# Editing a nanobody against UPF0235 protein DKM22_03425

The target was UPF0235 protein DKM22_03425 from Candidatus Melainabacteria.

Target sequence: MVNFLKETDKGLIIHLKIIPNSSKCDIVFEETFLKVKVTAQPIENKANKNLIEYLAKRLHRAKTSIQIVKGETSKEKTVFIEGMTSKDFIDQLS

Starting nanobody sequence: EVQLLESGGGEVQPGGSLRLSCAASGFTDNTLLMSWYRQAPGKQREWVSTILIKGKFYYAESVKGRFTISRDNAKNTLYLQMSSLRAEDTAVYYCAKNDAPPRPGYPSPPSWGQGTLVTVKP

Folding the sequences together gives this model.
């Protein structure tokens, strides 16, 4: 079930949970959310920055096309990626 | 209209094996992923495994090392190879298919099969 992806006219909305202080950055599917592991310490600015940097690199998107639109101070976040479709996202992760 | 039909369920002894199949009629180029879910009597449906269109797969912790998800693109069929079966694996197993929306902003809910019963005798 891909409840954590919502495709819009302008891009892709992703509901995810950030896991800081991991040994490596990674994306793991779970039933109700996408788990994104980052290596940064669980200090808010560092983890968010690492999240955006990792997503940009992993999905081949500009950092400026990725925004945290909800949950900036929370481990559960909503992220928007300009111009991305659900198919683009799944293809990049496959 | 996409239809999913599970088969391969039955009764097995603990430690036994079964292979579930999910035949899909009307696969489209829009397929993102396929999944197995299960529902034991009186319990909520739980996720078992997912395979992405290009073959990357994920498993629930409770089935890792015992279940293998796979897909045969030529036959439009999803499989779940189950081994080392336990009593707690007894459930109706459902196949699900998630497709990209036909247009941006349109809903694309999952397609579900009717299920196949797996019973592991205590």
């Amino acid at each position: 079930m891909v409840n954590f992806l919502k495709e819009t006219d302008k891009g892709l909305i992703i509901h995810l949970k950030i896991i800081p202080n991991s040994s490596k950055c990674d994306i793991v599917f779970e039933e109700t959310f996408l788990k994104v592991k980052v290596t940064a310490q669980p200090i808010e600015n560092k983890a968010n920055k690492n999240l955006i940097e990792y997503l940009a690199k992993r999905l081949h998107r500009a950092k400026t096309s990725i925004q945290i639109v909800k949950g900036e101070t929370s481990k559960e976040k909503t992220v928007f990626i300009e111009g991305m479709t659900s198919k683009d996202f799944i293809d990049q992760l496959s | 209209e996409v239809q999913l039909l599970e088969s391969g369920g039955g009764e097995v002894q603990p430690g036994g094996s079964l292979r579930l199949s999910c035949a899909a009629s009307g696969f489209t180029d829009n397929t993102l992923l396929m999944s197995w879910y299960r529902q034991a009597p009186g319990k909520q449906r739980e996720w078992v495994s997912t395979i992405l269109i290009k073959g990357k797969f994920y498993y629930a912790e409770s089935v890792k090392g015992r279940f293998t998800i796979s897909r045969d693109n030529a036959k439009n069929t999803l499989y779940l190879q189950m081994s080392s079966l336990r009593a707690e694996d007894t459930a109706v197993y459902y196949c699900a298919k998630n497709d990209a929306p036909p247009r941006p902003g349109y809903p694309s809910p999952p397609s579900w099969g009717q299920g196949t019963l797996v019973t592991v005798k205590p």

All structures and binding effects described here were predicted by computation, and none has been tested experimentally.

1. With Leu52 to Trp and Pro104 to His applied to the nanobody, predicted binding fell sharply. Leu52, in the CDR2 loop, had rested against the target's Phe29 and Ile90, while Pro104 in CDR3 had only grazed its Thr8 and Asp9. The variant could not be placed reliably on the target. Tryptophan may have been too bulky for the leucine's hydrophobic site, though the edits were not tested separately. The starting design remained the parent.

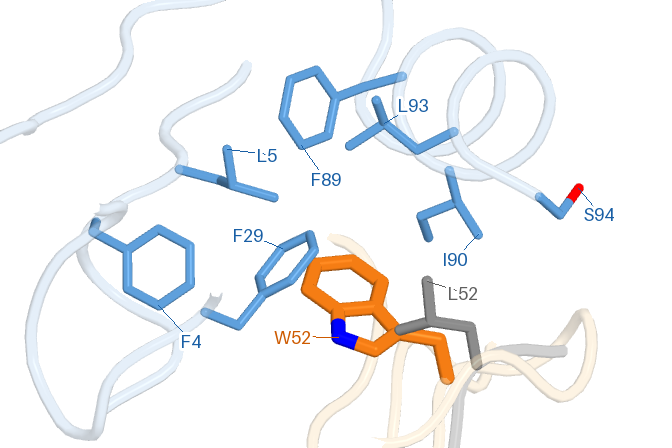
Leu52 to Trp, with the old side chain in gray, the new one in orange, and target residues including Phe29, Ile90 and Leu93 in blue. Each close-up shows one of several predicted models, with close polar atoms joined by dashes; the text goes by what most predictions agree on, which may be fewer bonds.

2. Ile53 to Arg in CDR2 was predicted to benefit binding relative to the parent. Isoleucine had scarcely reached the target, whereas arginine lay against its helix at Lys87, Ile90 and Asp91 and formed a salt bridge with Asp91. The binder's Lys56 also gained a hydrogen bond to the backbone of target Leu93. Pairing with the aspartate probably outweighed the nearby positive charge of Lys87. This variant became the parent.

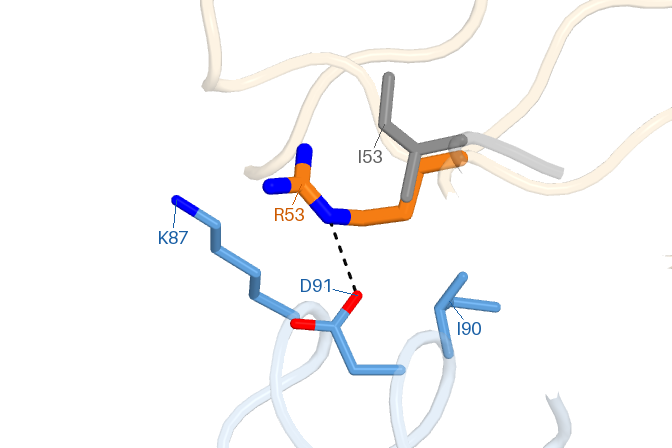
Ile53 to Arg beside the target's Lys87, Ile90 and Asp91.

3. The binder with Asp29 to Phe in CDR1 was expected to underperform the parent by a wide margin. Asp29 had used its backbone to hydrogen-bond with target Lys87, and the variant had no dependable binding arrangement. Phenylalanine has the same backbone groups, so the effect may have been indirect, perhaps a change in loop shape around the large ring. The edit was dropped.

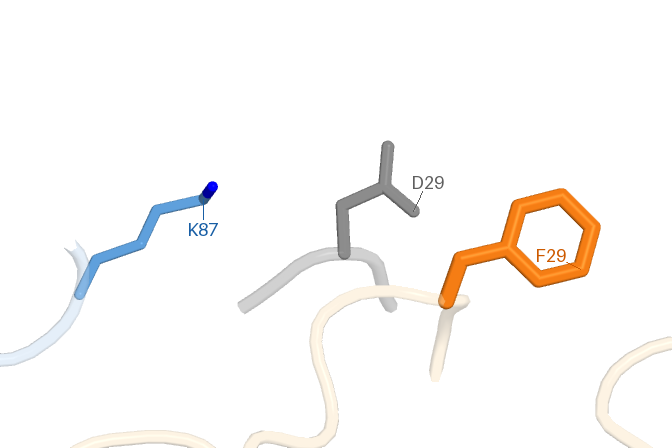
The binder's Asp29 to Phe edit near target Lys87.

4. Arg53 to Asn yielded a binder computed to be about equivalent to the parent. Asparagine traded arginine's salt bridge and packing for hydrogen bonds to the target's Asp91 and Ser94, while the binder's Lys56 lost its bond to the target backbone. This suggested that a polar partner for Asp91 could serve here without a positive charge. The parent kept Arg53.

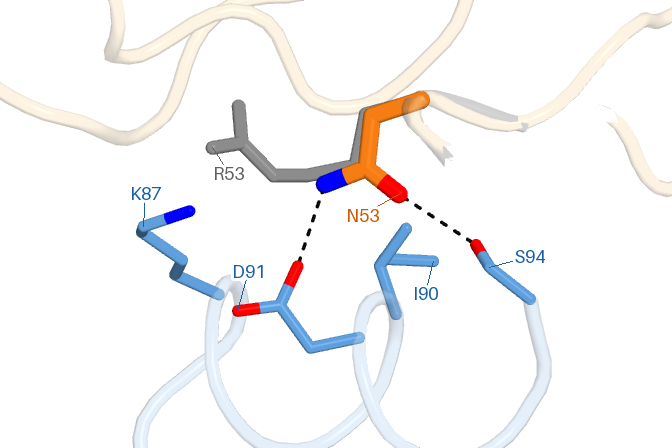
Arg53 to Asn with the target's Lys87, Ile90, Asp91 and Ser94.

5. With Lys54 to Asn in CDR2, modeled binding was greatly reduced. The lysine had leaned on the target's Asp91 and Ser94, and without it no convincing complex emerged. Asparagine is short and polar, so it may have lacked the packing surface offered by lysine's hydrocarbon stem. The parent was unchanged.

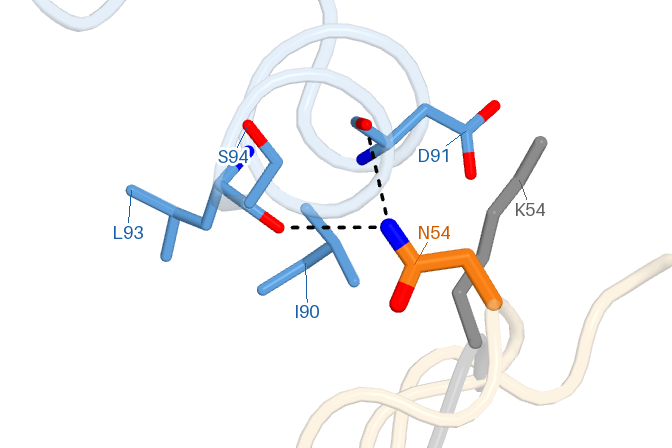
Lys54 to Asn near the target's Asp91, Leu93 and Ser94.

6. Leu33 to Tyr and Lys54 to Val were together predicted to be beneficial for binding. In CDR1, Tyr33 kept leucine's contact with target Phe29 and reached Phe4 in place of Val2. Val54 met the same target residues as lysine had, Asp91 and Ser94, which suggested that this position needed packing more than charge. Some contacts made by the binder's Arg53 and Lys56 disappeared. Neither edit could be credited alone, and both were carried forward.

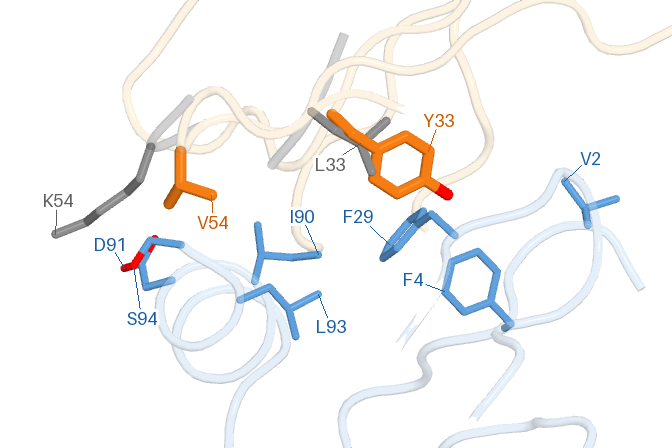
Leu33 to Tyr and Lys54 to Val among target residues including Val2, Phe4, Phe29, Asp91 and Ser94.

7. The binder with Val54 to Ile and Ala100 to Asn underperformed the parent in the predictions. Ile54 kept valine's contacts and added target Leu93, while position 100 in CDR3 stayed at the fringe of the interface. Elsewhere, the binder's Tyr33 lost touch with target Phe4. These small shifts did not clearly explain the decline, and neither edit was kept.

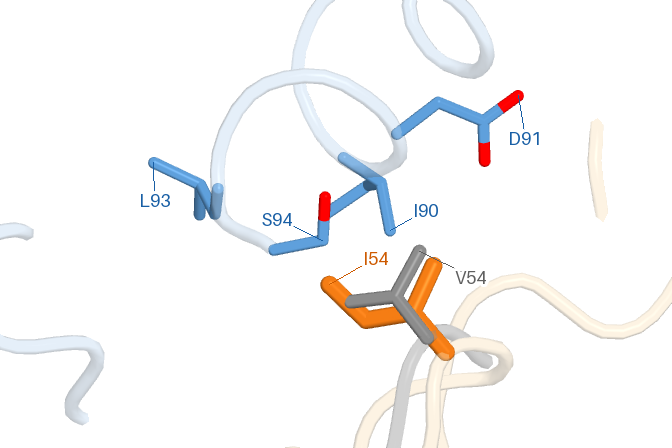
Val54 to Ile beside the target's Ile90, Asp91, Leu93 and Ser94.

8. Asp29 to Gln and Tyr58 to Ser, applied together, yielded a tighter predicted binder. The binder's position 29 made no consistent contact in either this parent or the variant. In CDR2, Tyr58 had lain against the target's Val28 and Phe29, whereas Ser58 touched Phe29 and hydrogen-bonded to its backbone. The binder's Thr50 also gained contact with Phe29, and its Val54 with target Leu93, while its Tyr33 shifted back to target Val2. The smaller serine may have let CDR2 settle closer, though its share of the gain was not isolated. This became the parent.

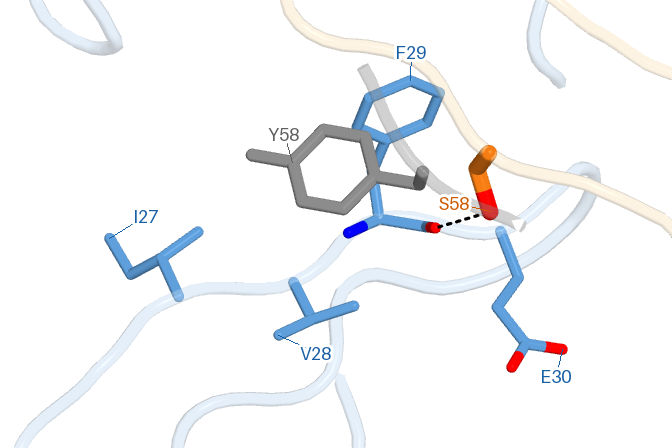
The binder's Tyr58 to Ser edit alongside target Ile27, Val28, Phe29 and Glu30.

9. With Tyr33 to His and Lys56 to His applied, binding was expected to be much weaker. Tyr33 had contacted the target's Val2 and Ile90 and hydrogen-bonded to the Val2 backbone, while Lys56 in CDR2 had rested on target Leu93. The variant's placement was too uncertain to interpret. Histidine may have lacked the reach or nonpolar surface needed at either site. Both edits were discarded.

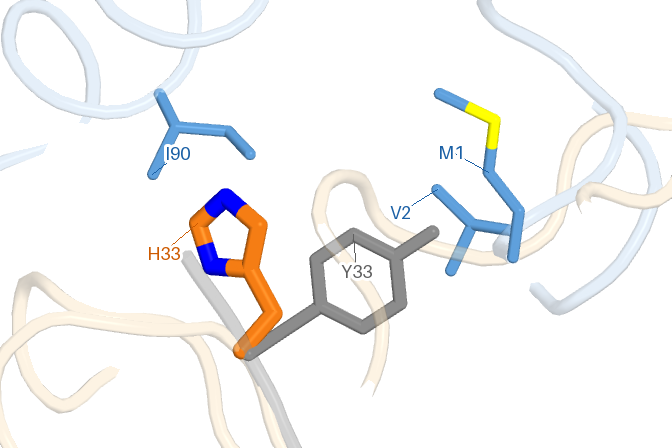
Tyr33 to His, with the variant laid onto the parent's pose near target Met1, Val2 and Ile90.

10. Thr50 to Asn in CDR2 was predicted to be detrimental relative to the parent. Threonine had nestled against the target's Val2 and Phe29, but asparagine only brushed Phe29, Glu30 and Glu31. The binder's Val54 and Lys56 also lost contact with target Leu93. Threonine's methyl group probably suited this hydrophobic patch better than a polar amide did. Thr50 stayed.

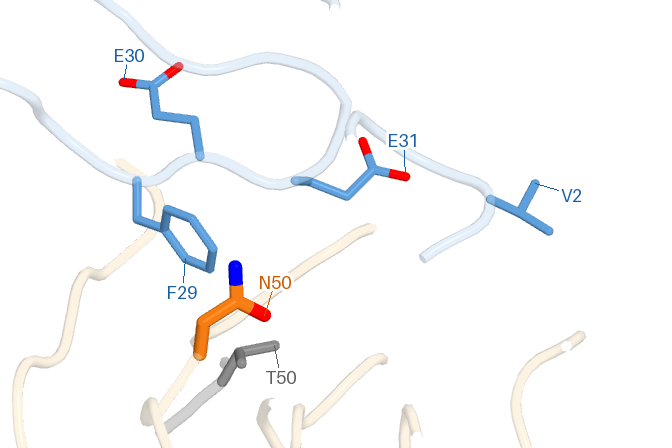
Thr50 to Asn with the target's Val2, Phe29, Glu30 and Glu31.

11. The binder with Tyr33 to Leu and Lys56 to Arg was computed to outbind the parent. The restored Leu33 kept only the packing against target Val2. Arg56 retained contact with target Leu93 and added hydrogen bonds to the backbones of Ile27 and Leu93, despite sitting near the target's positive Arg58. The binder's Asn98 also gained a bond to the backbone of target Met1. Arginine can donate hydrogen bonds in several directions, a plausible source of the gain, though it was not tested alone. Both edits entered the parent.

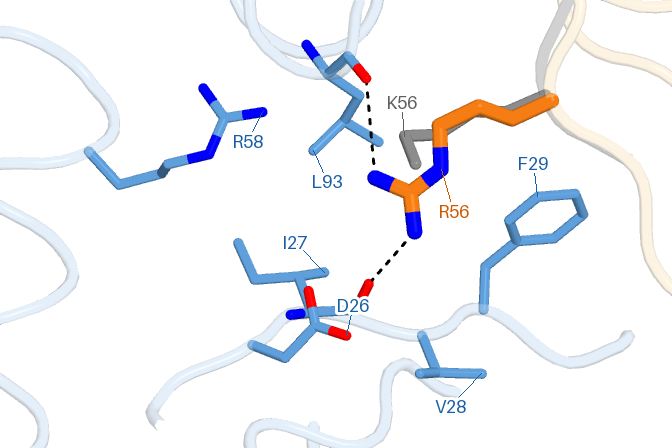
Lys56 to Arg among target residues including Asp26, Ile27, Arg58 and Leu93.

12. Gly105 to Arg and Pro110 to Ile, both in CDR3, yielded a looser binder in the predictions. Where glycine had hardly touched the target, Arg105 formed a salt bridge with its Asp9 and a backbone-to-backbone hydrogen bond with its Glu7. The binder's Arg56 also paired with target Asp26. However, Ile110 lost proline's contact with target Met1. That loss, or a change in the loop's preferred shape, may have outweighed the new polar bonds. The parent was retained.

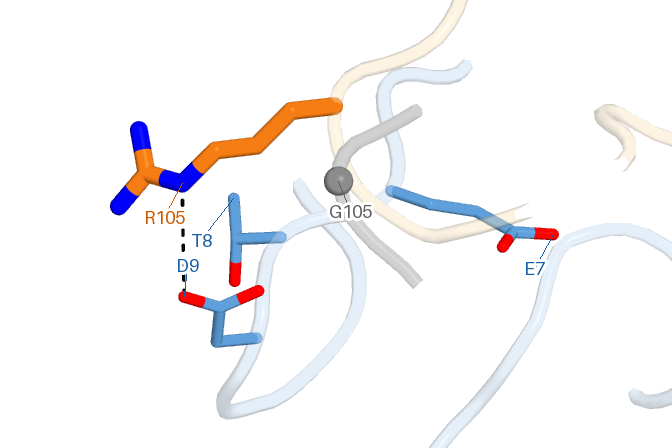
Gly105 to Arg near the target's Glu7, Thr8 and Asp9.

13. With Leu52 to Ala and Ser58 to Asn applied, computed binding dropped steeply. Ala52 still touched target Phe29 but no longer reached Ile90, while Asn58 preserved serine's contacts. The binder's Tyr37 lost its hydrogen bond to target Glu31, and its Thr50 came away from Phe29, although its Arg56 gained a salt bridge with target Asp26. Lost hydrophobic packing was a likely cause, but the larger residue at binder position 58 may also have contributed. Neither edit was kept.

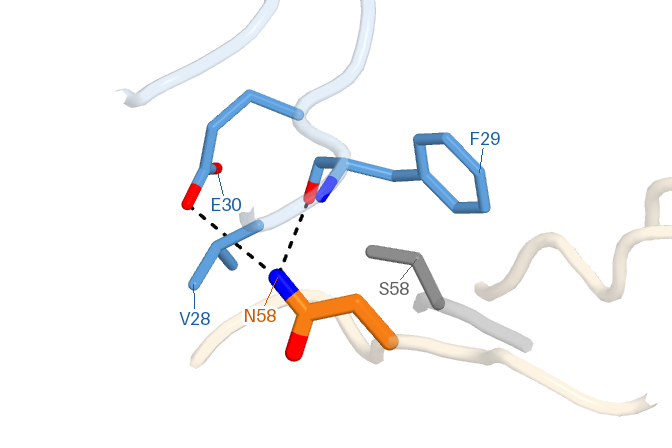
Ser58 to Asn beside the target's Val28, Phe29 and Glu30.

14. Pro101 to Asn and Pro104 to Ser were together expected to be detrimental to binding. In CDR3, Pro101 had sat against target Glu7 and Pro104 had skimmed the target from Glu7 to Asp9. Neither replacement held a lasting contact, and the binder's framework Trp47 lost touch with target Glu30. Proline restricts the backbone, so the edits may have left the loop too flexible. Both prolines stayed.

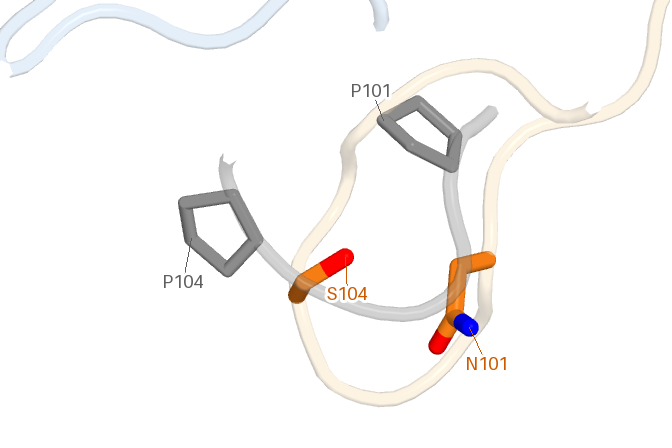
Pro101 to Asn and Pro104 to Ser, with the parent laid onto the variant's pose and no target residue close enough to draw.

15. The binder with Phe57 to Ile and Pro110 to Glu was predicted to fall far short of the parent. Position 57 in CDR2 made only glancing contact with target Phe29 before and after. Glu110 lost proline's contact with target Met1, and the binder's Asn98 lost its hydrogen bond to that residue. Packing gained elsewhere apparently did not compensate. A weaker hold on the target's N-terminus was one possible cause, and a role for Phe57 in shaping CDR2 was another. The edits were dropped.

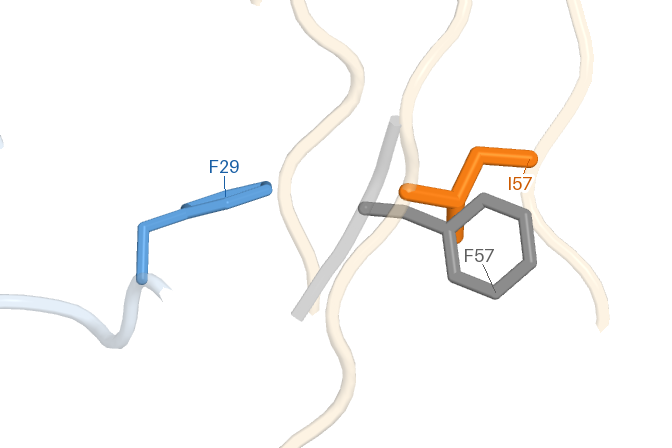
Phe57 to Ile near the target's Phe29.

16. Ser58 to Tyr and Pro110 to Val, applied to the parent, yielded a much looser predicted binder. Ser58 had bonded to the backbone of target Phe29, Pro110 had touched target Met1, and the variant gave no trustworthy pose. Tyrosine had been accommodated in earlier parents, so it may have fitted the revised interface poorly, or losing the proline may have done the damage. The parent stood.

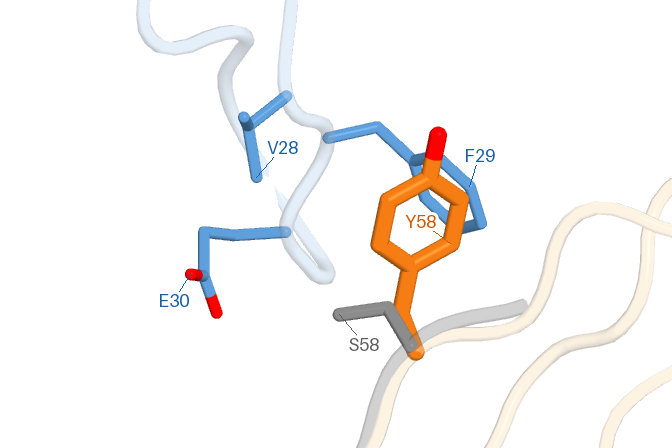
Ser58 to Tyr, with the variant superimposed on the parent's pose beside target Val28, Phe29 and Glu30.

17. With Ser58 to Ile alone, predicted binding was greatly reduced. Serine had both touched target Phe29 and hydrogen-bonded to its backbone, while the variant could not be positioned with confidence. Isoleucine has no hydroxyl for that bond, and its branching close to the main chain may have crowded the target's strand. Ser58 was kept.

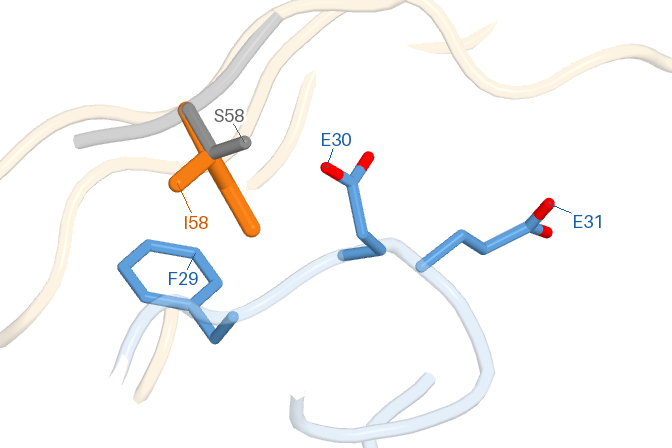
Ser58 to Ile, with the variant laid onto the parent's pose near target Phe29, Glu30 and Glu31.

The best design overall came from round 11. It differed from the start by Asp29 to Gln, Ile53 to Arg, Lys54 to Val, Lys56 to Arg and Tyr58 to Ser. Its predicted binding was far better than the start's, with moderate confidence in the modeled interface.

Final nanobody sequence: EVQLLESGGGEVQPGGSLRLSCAASGFTQNTLLMSWYRQAPGKQREWVSTILRVGRFSYAESVKGRFTISRDNAKNTLYLQMSSLRAEDTAVYYCAKNDAPPRPGYPSPPSWGQGTLVTVKP

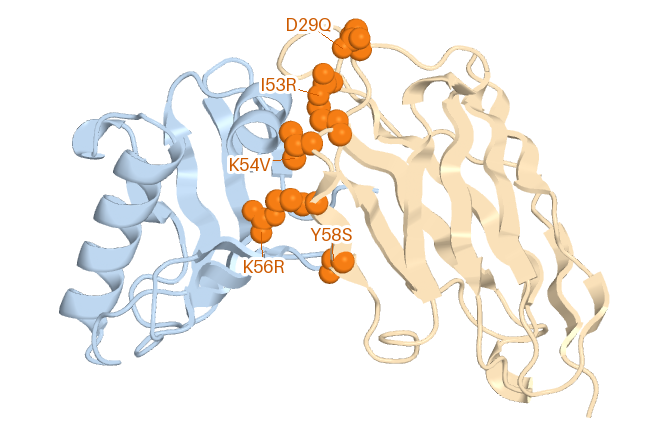
The whole final complex, with the target in pale blue, the binder in pale orange and side chains that differ from the start as orange spheres.

The predictions favored a binder whose CDR2 carried much of the interface, covering the target's Phe29, Ile90 and Leu93 with modestly sized side chains: Thr50, Leu52 and Val54. Around these, they favored polar groups with specific partners. That meant Arg or Asn at binder position 53 for target Asp91, Arg56 for the target backbone at Ile27 and Leu93, and a small Ser58 for the backbone of target Phe29. The gains with Val54, Arg56 and Ser58 each came in paired edits, so their individual shares remained uncertain.

Supporting contacts came from the binder's Leu32 on the target helix, Leu33 on target Val2, framework Tyr37 and Trp47 at target Glu31, Pro101 at target Glu7, and Asn98 and Pro110 at target Met1. In the binder, single edits argued against Phe at 29, Asn at 50 or 54, and Ile at 58. Paired edits argued, less directly, against making Leu52 much larger or smaller, placing histidines at 33 and 56, and replacing the CDR3 prolines at 101, 104 and 110.